Substitutions in an antibody Fv against a PPC domain-containing protein

The target was a PPC domain-containing protein from Alcaligenaceae, possibly a single domain of it.

Target sequence (residues written without a prefix): MTDKIECGRVGRIVTARLMCNDDLVTGIEDACVKYGINRAFVKSGLGSLFRTSLMQNEGAHAKTIEVSGFAVEVLSLNGEIELAPATQTPVARLYGIVADNQGTVFAGRFVKSEAPVCVTVEVVIQEWIASDERYG

Starting Fv (heavy chain H: and light chain L:, each numbered sequentially): VH: QVQLKQSDAELVKPGASVKISCKASGYLFDNYTSHWVKQKPEQGLDWIGYIILKNLDIKYNEKFKDKVTLTADKSSSTASMHLNSLTSEDSAVYFCKRTRMHLEYWGQGTTLTVSS VL: DILMTQSHKFMSTSVGDRVSITCKASQDISTYLAWYQQKPGRSPKVLIYSASRRYTGVPDRFTGSGSGTDFTLTISNVQSEDLTDYFCQQYYTDTLTFGVGTKLELK

Structure prediction before any mutation:
């Protein structure tokens, strides 16, 4: 039962401010490169995008939707960051909820390079430091 | 100021085996991934495989998996590539590369000549 | 495997010119693309990572662009030392592949 449970601690908590025309996904990955973060959770994000693409469902039923308008508001952002084995660079898998300029709500996984920041997006990144110690 | 030093050029007979080494001159974090790349004269680069120094996980390019064995020694920061059952098709320059967080370090290359 | 195609094996240019080298991926690789320079008898040297980002110490005249499947390395104000080989490489998957290279020659 313990093989599925991983203990660890919070390392650094990084707040990152993504600027106009930064990509939401690559901007978060870049912040992790800058601070040398190997593994992390994205705990929040608030701000606006010019547009975004969201992947909905998985596998054979996966589809991508486009959310556009003058400003697409980020209402919820969460995800995880792990190193790609070949490059040892951070890769972010980000999920969230956005609203278009009509107030319609959409949810899904943010597609890399398809989420340009409009004004800013403020992001909280929580580094995870794994421990193999069960008692300590 | 990390430099990768590869072992010297080798001249070997067909059917033999060879080991090419790649040693870092400074301390590297064991989160680096060590790659090997093959280049024949006037040809492009052919990725052989990688080994992750922290956990020794390996991935091979399928076309090299029966030819090559990758190993690493974390304490000496040395990665090694063993080539077996050598033929003239294995004659090439072999490069090691290490990478982490967009940092890249390349060895100088090791020329392998398989002569019958 | 993701095939990386550089359509021109050779390109001719003059010192001071602008030249663009292209690379096409067989599938969408987002921005997970690097450009390498290799001089004769030397190991490859990374110029560009993440499709458009210059590696430390790379002159401003080297510019990378593109995303998805189509990528371009542009060299403005070509210098004599730039007349060598250029390779693209994808790292979208853990199975890395290189383009065959483009040799830049003096016209």
């Amino acid at each position: 039962m313990t093989d599925k449970i991983e203990c660890g601690r919070v390392g650094r908590i990084v707040t990152a401010r993504l600027m106009c025309n930064d990509d939401l996904v690559t901007g978060i990955e870049d912040a992790c490169v800058k601070y040398g973060i190997n593994r992390a959770f994205v705990k929040s994000g608030l701000g606006s995008l010019f547009r975004t693409s969201l992947m909905q469902n998985e596998g054979a039923h996966a589809k991508t939707i486009e959310v556009s308008g003058f400003a697409v508001e980020v209402l919820s952002l969460n995800g995880e960051i792990e190193l790609a084995p070949a490059t040892q660079t951070p890769v972010a898998r980000l999920y969230g909820i956005v609203a278009d300029n009509q107030g319609t709500v959409f949810a899904g996984r943010f597609v890399k390079s398809e989420a340009p920041v409009c004004v800013t997006v403020e992001v909280v990144i929580q580094e995870w430091i794994a421990s193999d110690e069960r008692y300590g | 100021q990390v430099q990768l030093k590869q072992s010297d050029a080798e001249l070997v007979k067909p059917g033999a085996s060879v080991k090419i080494s790649c040693k870092a001159s400074g301390y590297l974090f064991d989160n680096y991934t060590s790659h090997w790349v093959k280049q024949k004269p006037e040809q492009g680069l052919d990725w052989i495989g990688y080994i992750i120094l922290k956990n020794l996980d390996i991935k091979y390019n399928e076309k090299f998996k029966d030819k090559v064995t990758l190993t690493a020694d974390k304490s000496s920061s040395t990665a090694s590539m063993h080539l077996n059952s050598l033929t003239s098709e294995d004659s090439a320059v072999y490069f090691c590369k290490r990478t982490r967080m967009h940092l890249e370090y390349w060895g100088q290359g090791t020329t392998l000549t398989v002569s019958s | 495997d993701i095939l990386m195609t550089q359509s021109h094996k050779f390109m001719s240019t003059s010192v001071g010119d602008r030249v663009s080298i292209t690379c096409k991926a067989s599938q969408d690789i987002s921005t997970y693309l690097a450009w390498y320079q290799q001089k004769p008898g030397r190991s490859p040297k990374v110029l560009i990572y993440s499709a458009s980002r210059r590696y430390t110490g790379v002159p401003d005249r080297f510019t990378g662009s593109g995303s998805g499947t189509d990528f371009t390395l542009t060299i403005s104000n070509v210098q004599s030392e730039d007349l060598t080989d250029y390779f693209c490489q994808q790292y979208y998957t853990d199975t890395l592949t290189f383009g065959v290279g483009t040799k830049l020659e003096l016209k």

All structures and binding effects described here were computed, and none was measured.

Variant 1. L:Tyr32Trp in CDR-L1 was paired with L:Asp94Trp in CDR-L3. The tyrosine had lain against Lys112 and hydrogen-bonded to it, while the aspartate had rested on the loop residues Pro85 and Ala86, bonding to the Ala86 backbone. Against the running best, here the starting design, the pair was predicted to leave a far poorer binder. The variant could not be placed reliably on the target. Two large indole rings may have been hard to fit where polar groups had been bonding, though either could have been responsible.

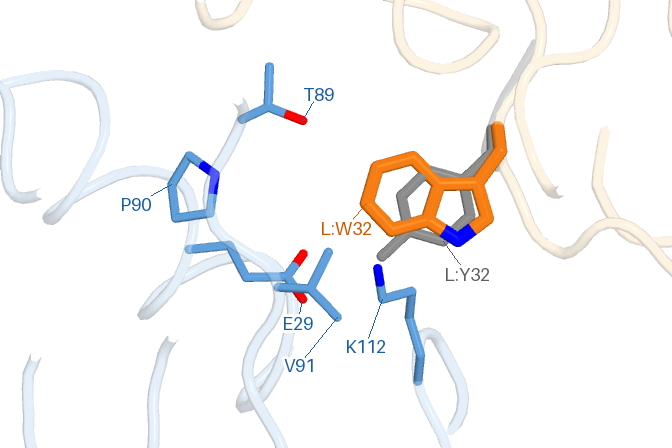
L:Tyr32Trp laid onto the earlier design's pose near Lys112, Glu29 and Pro90, with the old side chain in gray, the new one in orange and target residues in blue. Throughout, dashed lines are the polar contacts of just the one model drawn; a bond that most other predictions lack is treated as absent in the text.

Variant 2. H:His102Leu changed a CDR-H3 residue that touched Val33 and Thr89, and L:Arg53Ser changed a CDR-L2 residue that formed a salt bridge with Asp30, on a target helix. This form of the binder was predicted to grip the target far less tightly, and no dependable complex emerged. Serine is uncharged and too short to replace that salt bridge, which was a plausible cause, although the loss of the histidine ring may also have mattered.

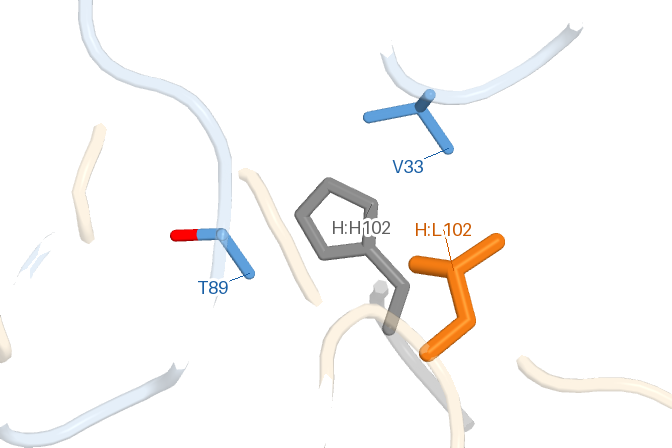
H:His102Leu with target residues Val33 and Thr89.

Variant 3. H:Asn31Arg in CDR-H1 came with H:Thr99Val in CDR-H3. The asparagine had only grazed Asn38 and Gln88, and the threonine had sat against Thr87. On assessment, the binder was predicted to underperform the running best. Both new side chains kept roughly the old contacts, but the neighbours changed. H:Arg100 lost its hydrogen bond to Asn38, and H:Met101 left Val33 while gaining a backbone hydrogen bond with Thr87. Valine has threonine's shape without its hydroxyl, so a small shift in CDR-H3 was one possible explanation.

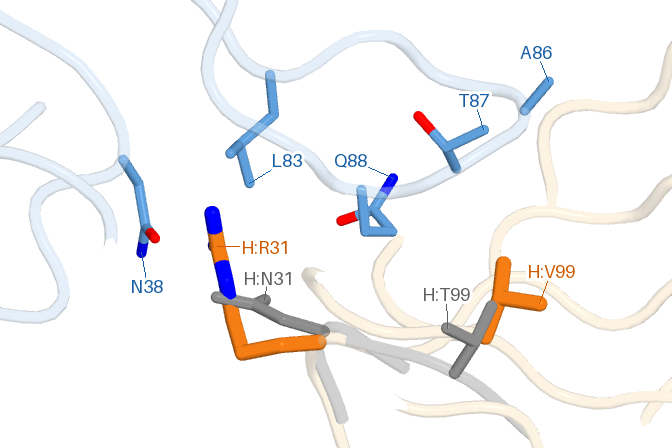
H:Thr99Val and H:Asn31Arg with target residues Asn38, Ala86, Thr87 and Gln88.

Variant 4. H:Asn31Leu replaced the same lightly engaged asparagine, and H:Arg100Tyr replaced a CDR-H3 arginine that hydrogen-bonded to Asn38 and leaned on Gln88. The computed binding call for the pair was a gain. H:Tyr100 kept both of the arginine's interactions, H:Leu31 remained at the fringe, and H:Thr99 acquired a hydrogen bond to the Thr87 backbone. A stiffer side chain that could still bond to Asn38 may have steadied the loop, but its effect was not separated from the leucine's. Both substitutions were carried forward as the running best.

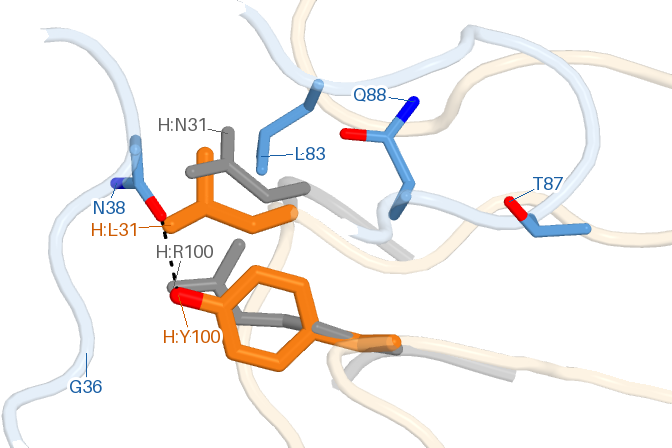
H:Arg100Tyr and H:Asn31Leu with target residues Gly36, Asn38, Thr87 and Gln88.

Variant 5. H:Tyr50Pro altered a CDR-H2 residue that covered Pro85 and Ala86, and L:Ser30Tyr altered a CDR-L1 residue just within reach of Lys112. What the pair did, in the prediction, was sharply reduce binding. The model settled on no trustworthy arrangement. Proline removes both the aromatic surface and a backbone NH, so it may have uncovered the target loop and distorted the start of CDR-H2. Crowding by the new tyrosine could not be excluded.

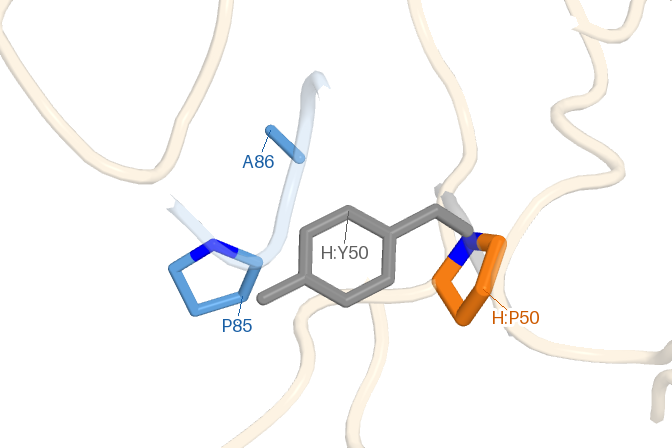
H:Tyr50Pro laid onto the earlier design's pose beside Pro85 and Ala86.

Variant 6. H:Lys54Glu in CDR-H2 was combined with H:Thr99Asp. In the running best, the lysine formed a salt bridge with Glu133, and the threonine touched Thr87 and bonded to its backbone. The model suggested that these substitutions left affinity far lower than before, and it gave no reliable binding geometry. The first would have set like charges opposite each other, and the second would have put a charge into a close contact with an uncharged residue. Either could have been costly.

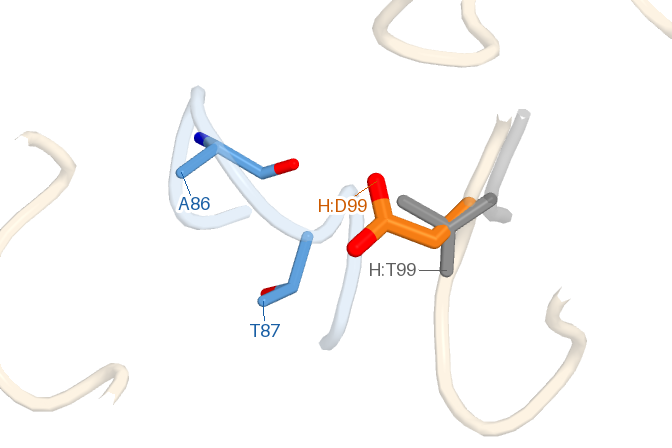
H:Thr99Asp laid onto the earlier design's pose beside Ala86 and Thr87.

Variant 7. H:Tyr50Trp and H:Ile52Thr both fell in CDR-H2, where the tyrosine met Pro85 and Ala86 and the isoleucine met Pro85. Against the running best, they were predicted to leave an essentially unchanged binder. H:Trp50 covered the same residues, while H:Thr52 only skimmed Pro85 and Gln88. H:His35 lost its packing against Ala86, L:Asp94 its contact with Pro85, and H:Thr99 its bond to Thr87. The larger ring may have offset these losses. Neither substitution was kept.

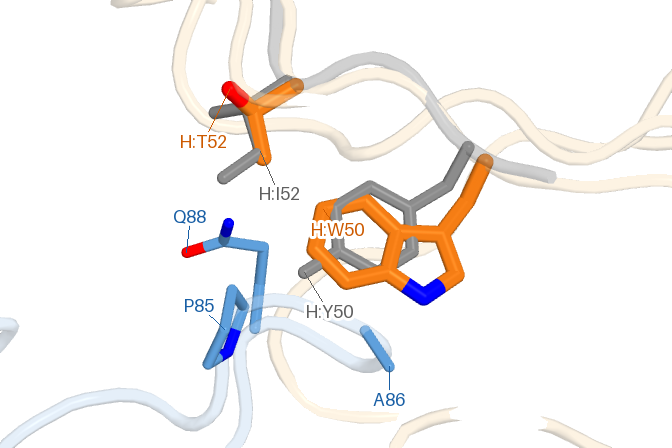
H:Tyr50Trp and H:Ile52Thr with target residues Pro85, Ala86 and Gln88.

Variant 8. H:Tyr100Arg restored the original residue where tyrosine had engaged Asn38 and Gln88. L:Tyr32Asp replaced a ring that by now simply lay against Lys112. This form was predicted to grip the target about as tightly as the running best. L:Asp32 made a salt bridge with Lys112, and H:Arg100 kept the tyrosine's partners while adding a hydrogen bond to the Gly36 backbone. H:Met101 gained a backbone hydrogen bond to Thr89 but left Leu83. The substitutions may each have been neutral or may have cancelled, and the running best stood.

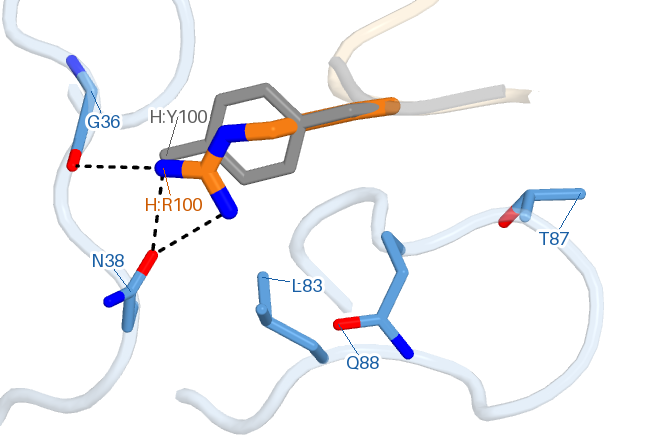
H:Tyr100Arg with target residues Gly36, Asn38, Thr87 and Gln88.

Variant 9. L:Tyr32Asp, again replacing the ring against Lys112, was this time paired with H:Thr33Ala in CDR-H1. The threonine had touched Ala86 and hydrogen-bonded to Gln88 and the Pro85 backbone. On assessment, the binder was predicted to outperform the running best. The salt bridge to Lys112 formed again, while H:Ala33 made only faint contact. The H:Leu31 backbone now bonded to Gln88, L:Asp94 regained its bond to the Ala86 backbone, and H:Met101 reached Asn38. H:Thr99 lost its bond to Thr87, and H:Met101 its contact with Leu83. The smaller alanine may have let the target loop settle differently, with the charge pair adding support. Both substitutions entered the running best.

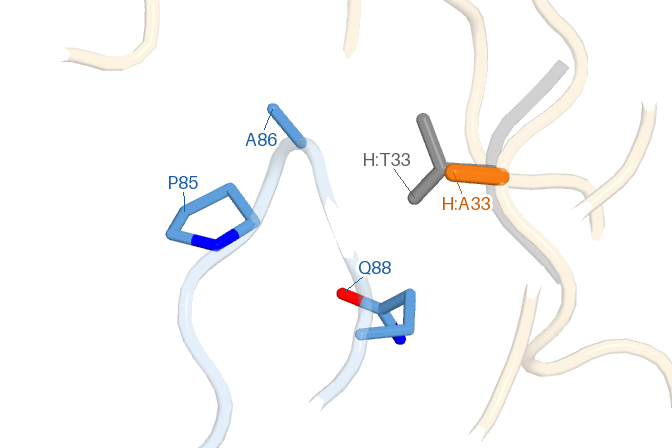
H:Thr33Ala with target residues Pro85, Ala86 and Gln88.

Variant 10. L:Asp32Ala changed the partner of Lys112, and L:Arg53Asn changed the residue that paired with Asp30 and was also hydrogen-bonding to Thr26. The computed binding call was a large loss, with no credible bound structure. Neither replacement carries a charge, so the light chain could no longer make either salt bridge. Together with variant 2, this suggested that L:Arg53 was important, although it was never changed alone.

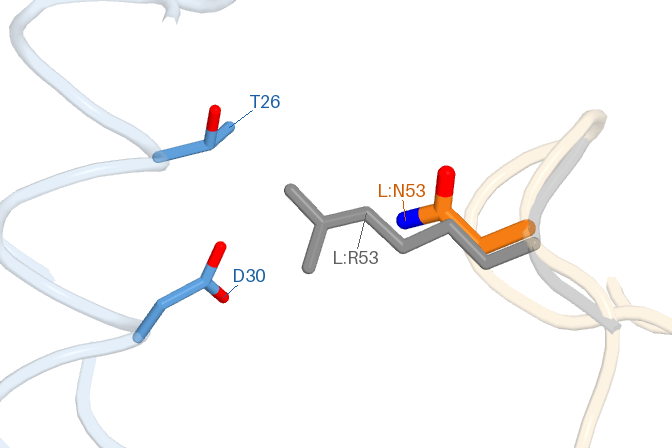
L:Arg53Asn laid onto the earlier design's pose beside Thr26 and Asp30.

Variant 11. L:Ser30His was combined with L:Asp94Phe. The serine had brushed Lys112, and the aspartate had contacted Pro85 and Ala86 and bonded to the Ala86 backbone. What the pair did, as modelled, was greatly reduce binding. L:His30 had no lasting contact with the target, and L:Phe94 touched only Ala86. Across the interface, H:Tyr100 lost both its hydrogen bond and its packing with Asn38. A phenyl ring cannot replace the carboxylate's hydrogen bond, and, as with tryptophan in variant 1, its bulk may have displaced the target loop.

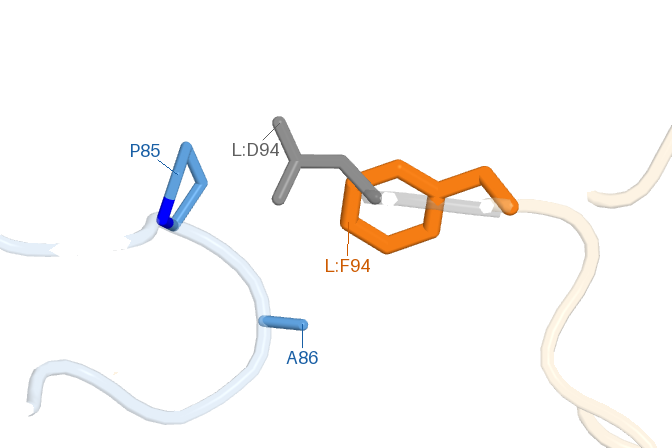
L:Asp94Phe with target residues Pro85 and Ala86.

Variant 12. H:Leu31Glu and H:Tyr32Trp changed neighbours in CDR-H1. The leucine had rested on Asn38 and bonded to Gln88 through its backbone, and the tyrosine had been at the edge of Gln88. The model suggested that affinity stayed about where it was. H:Glu31 lost the Asn38 contact but kept the backbone bond, and H:Trp32 remained peripheral. A main-chain bond can survive a change of side chain, which probably explained the tolerance. Neither substitution was adopted.

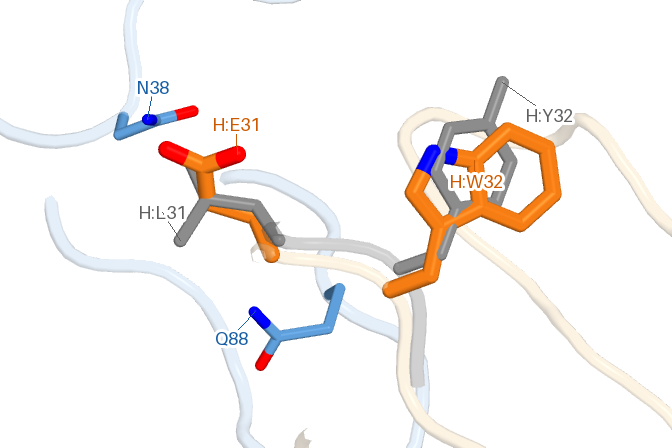
H:Leu31Glu and H:Tyr32Trp with target residues Asn38 and Gln88.

Variant 13. H:Asp57Glu lengthened a CDR-H2 residue with no persistent target contact, and H:Tyr100Arg replaced the ring that bonded to Asn38 and lay against Asn38 and Gln88. Against the running best, the pair was predicted to leave a much poorer binder. H:Glu57 came marginally close to Pro85. H:Arg100 kept the hydrogen bond and the Gln88 contact but not the packing against Asn38, and H:Leu31 lost its backbone bond to Gln88. The ring may have been supporting this polar patch. However, the same reversion had been part of a neutral pair in variant 8, so the glutamate or the changed background could have mattered as well.

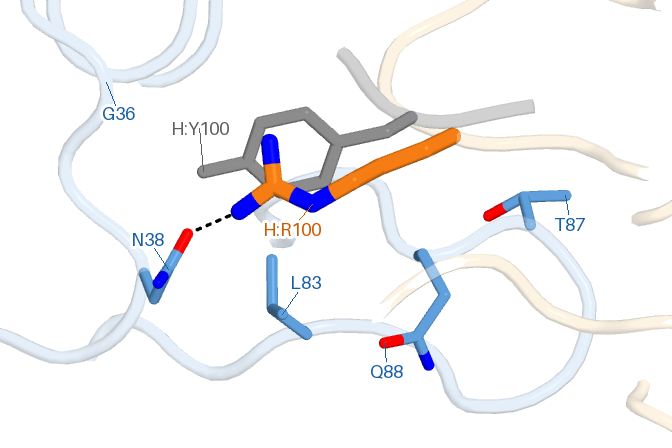
H:Tyr100Arg with target residues Gly36, Asn38, Thr87 and Gln88.

Variant 14. H:Phe29Asn in CDR-H1 came with H:Leu53Phe in CDR-H2. Neither old residue had been in regular contact with the target. This form of the binder was predicted to grip the target more tightly. The new residues also stayed clear of the target, so the contacts did not explain the result, and an indirect effect on loop shape was only a possibility. Both substitutions joined the running best.

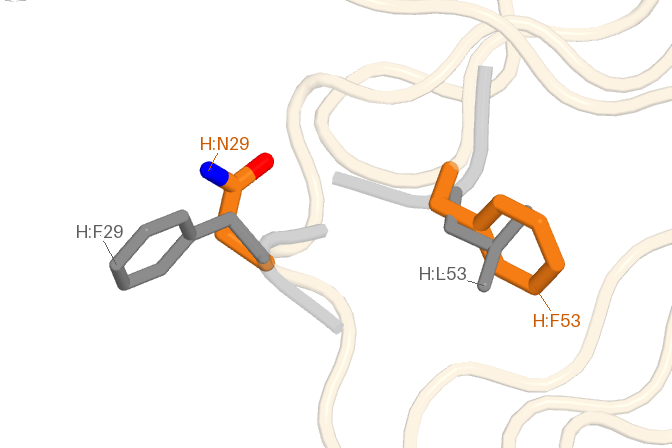
H:Phe29Asn and H:Leu53Phe, with no target residue close enough to be drawn.

Variant 15. H:Tyr50Trp, at the ring over Pro85 and Ala86, was paired with L:Leu96Asp, at a CDR-L3 residue nestled against Ala86. On assessment, the binder was predicted to underperform the running best. H:Trp50 kept the tyrosine's contacts, but L:Asp96 scarcely reached Ala86. H:Leu31 and H:Tyr100 no longer lay against Asn38, nor L:Asp94 against Pro85. Since the tryptophan had been tolerated in variant 7, albeit in another setting, the likelier cause was a carboxylate replacing a nonpolar side chain beside the alanine's methyl group.

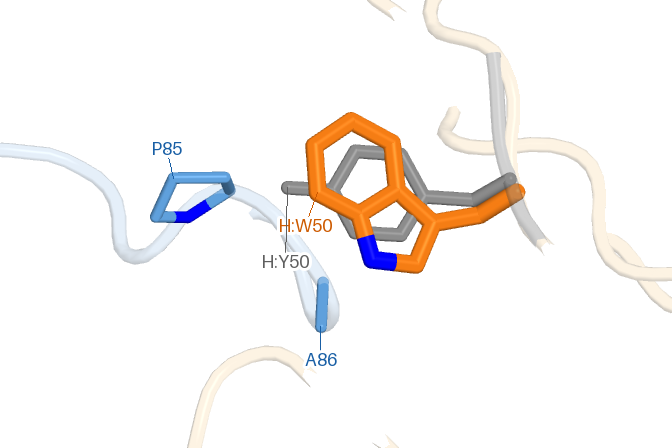
H:Tyr50Trp with target residues Pro85 and Ala86.

Variant 16. H:Ile52Val shortened a side chain touching Pro85 and Gln88. H:Met101Trp replaced a CDR-H3 residue that lay among Val33, Gly36, Asn38 and Pro90 and shared a backbone hydrogen bond with Gln88. The computed binding call was a large loss, and no convincing complex was obtained. A rigid indole probably could not occupy the space that flexible methionine filled. The valine seemed less suspect, given that threonine had been tolerated there in variant 7, but it was not tested alone.

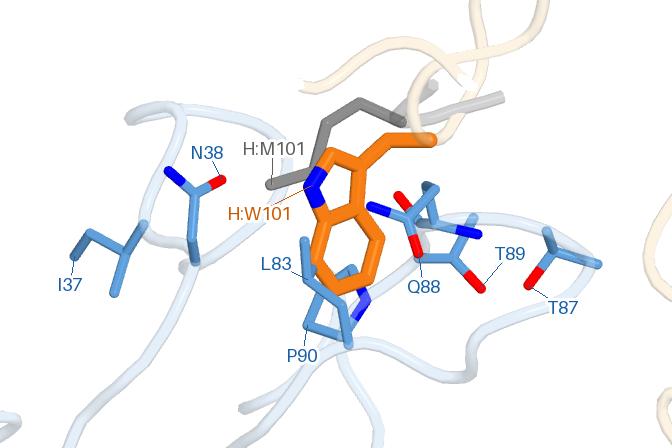
H:Met101Trp laid onto the earlier design's pose among Ile37, Asn38, Leu83, Gln88 and Pro90.

The best design overall was variant 14, carrying H:Phe29Asn, H:Asn31Leu, H:Thr33Ala, H:Leu53Phe, H:Arg100Tyr and L:Tyr32Asp. It was predicted to bind far better than the starting design, and its interface was modelled with confidence.

Final sequence: VH: QVQLKQSDAELVKPGASVKISCKASGYLNDLYASHWVKQKPEQGLDWIGYIIFKNLDIKYNEKFKDKVTLTADKSSSTASMHLNSLTSEDSAVYFCKRTYMHLEYWGQGTTLTVSS VL: DILMTQSHKFMSTSVGDRVSITCKASQDISTDLAWYQQKPGRSPKVLIYSASRRYTGVPDRFTGSGSGTDFTLTISNVQSEDLTDYFCQQYYTDTLTFGVGTKLELK

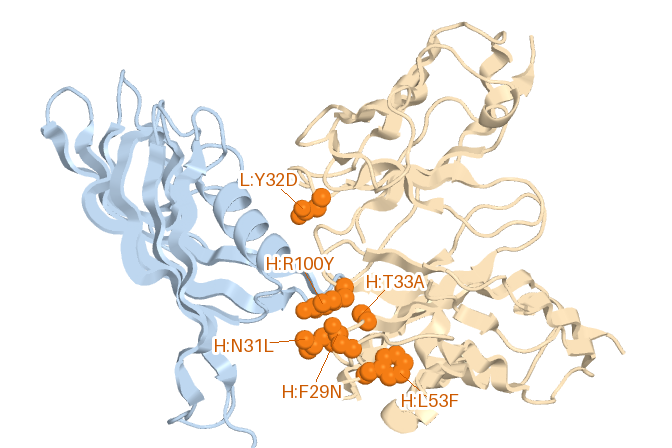
The whole final complex, with the target in pale blue, the binder in pale orange and the side chains that differ from the start as orange spheres.

The predictions favored a binder that enclosed the target stretch from Pro85 to Pro90. Around Pro85 and Ala86, they favored an aromatic ring at H:50, a nonpolar side chain at L:96 and a small hydrogen-bonding aspartate at L:94, supported by H:His35 and H:Ile52, with alanine sufficient at H:33. H:Thr99 and L:Tyr91 met Thr87. Beside Asn38 and Gln88, the preferred design had a ring able to hydrogen-bond at H:100 and a backbone bond from H:31, where the side chain mattered less. Flexible, nonpolar H:Met101 and its neighbour H:His102 covered the patch around Val33. Opposite charges were favored at the flanks, with L:Arg53 facing Asp30 and L:Asp32 facing Lys112.

Because every substitution was tested in a pair, the cautions are inferences. The predictions disfavored variants with large rings at L:94 or H:101, proline at H:50, aspartate at H:99 or L:96, valine at H:99, a reversed charge at H:54, or a short neutral residue in place of L:Arg53.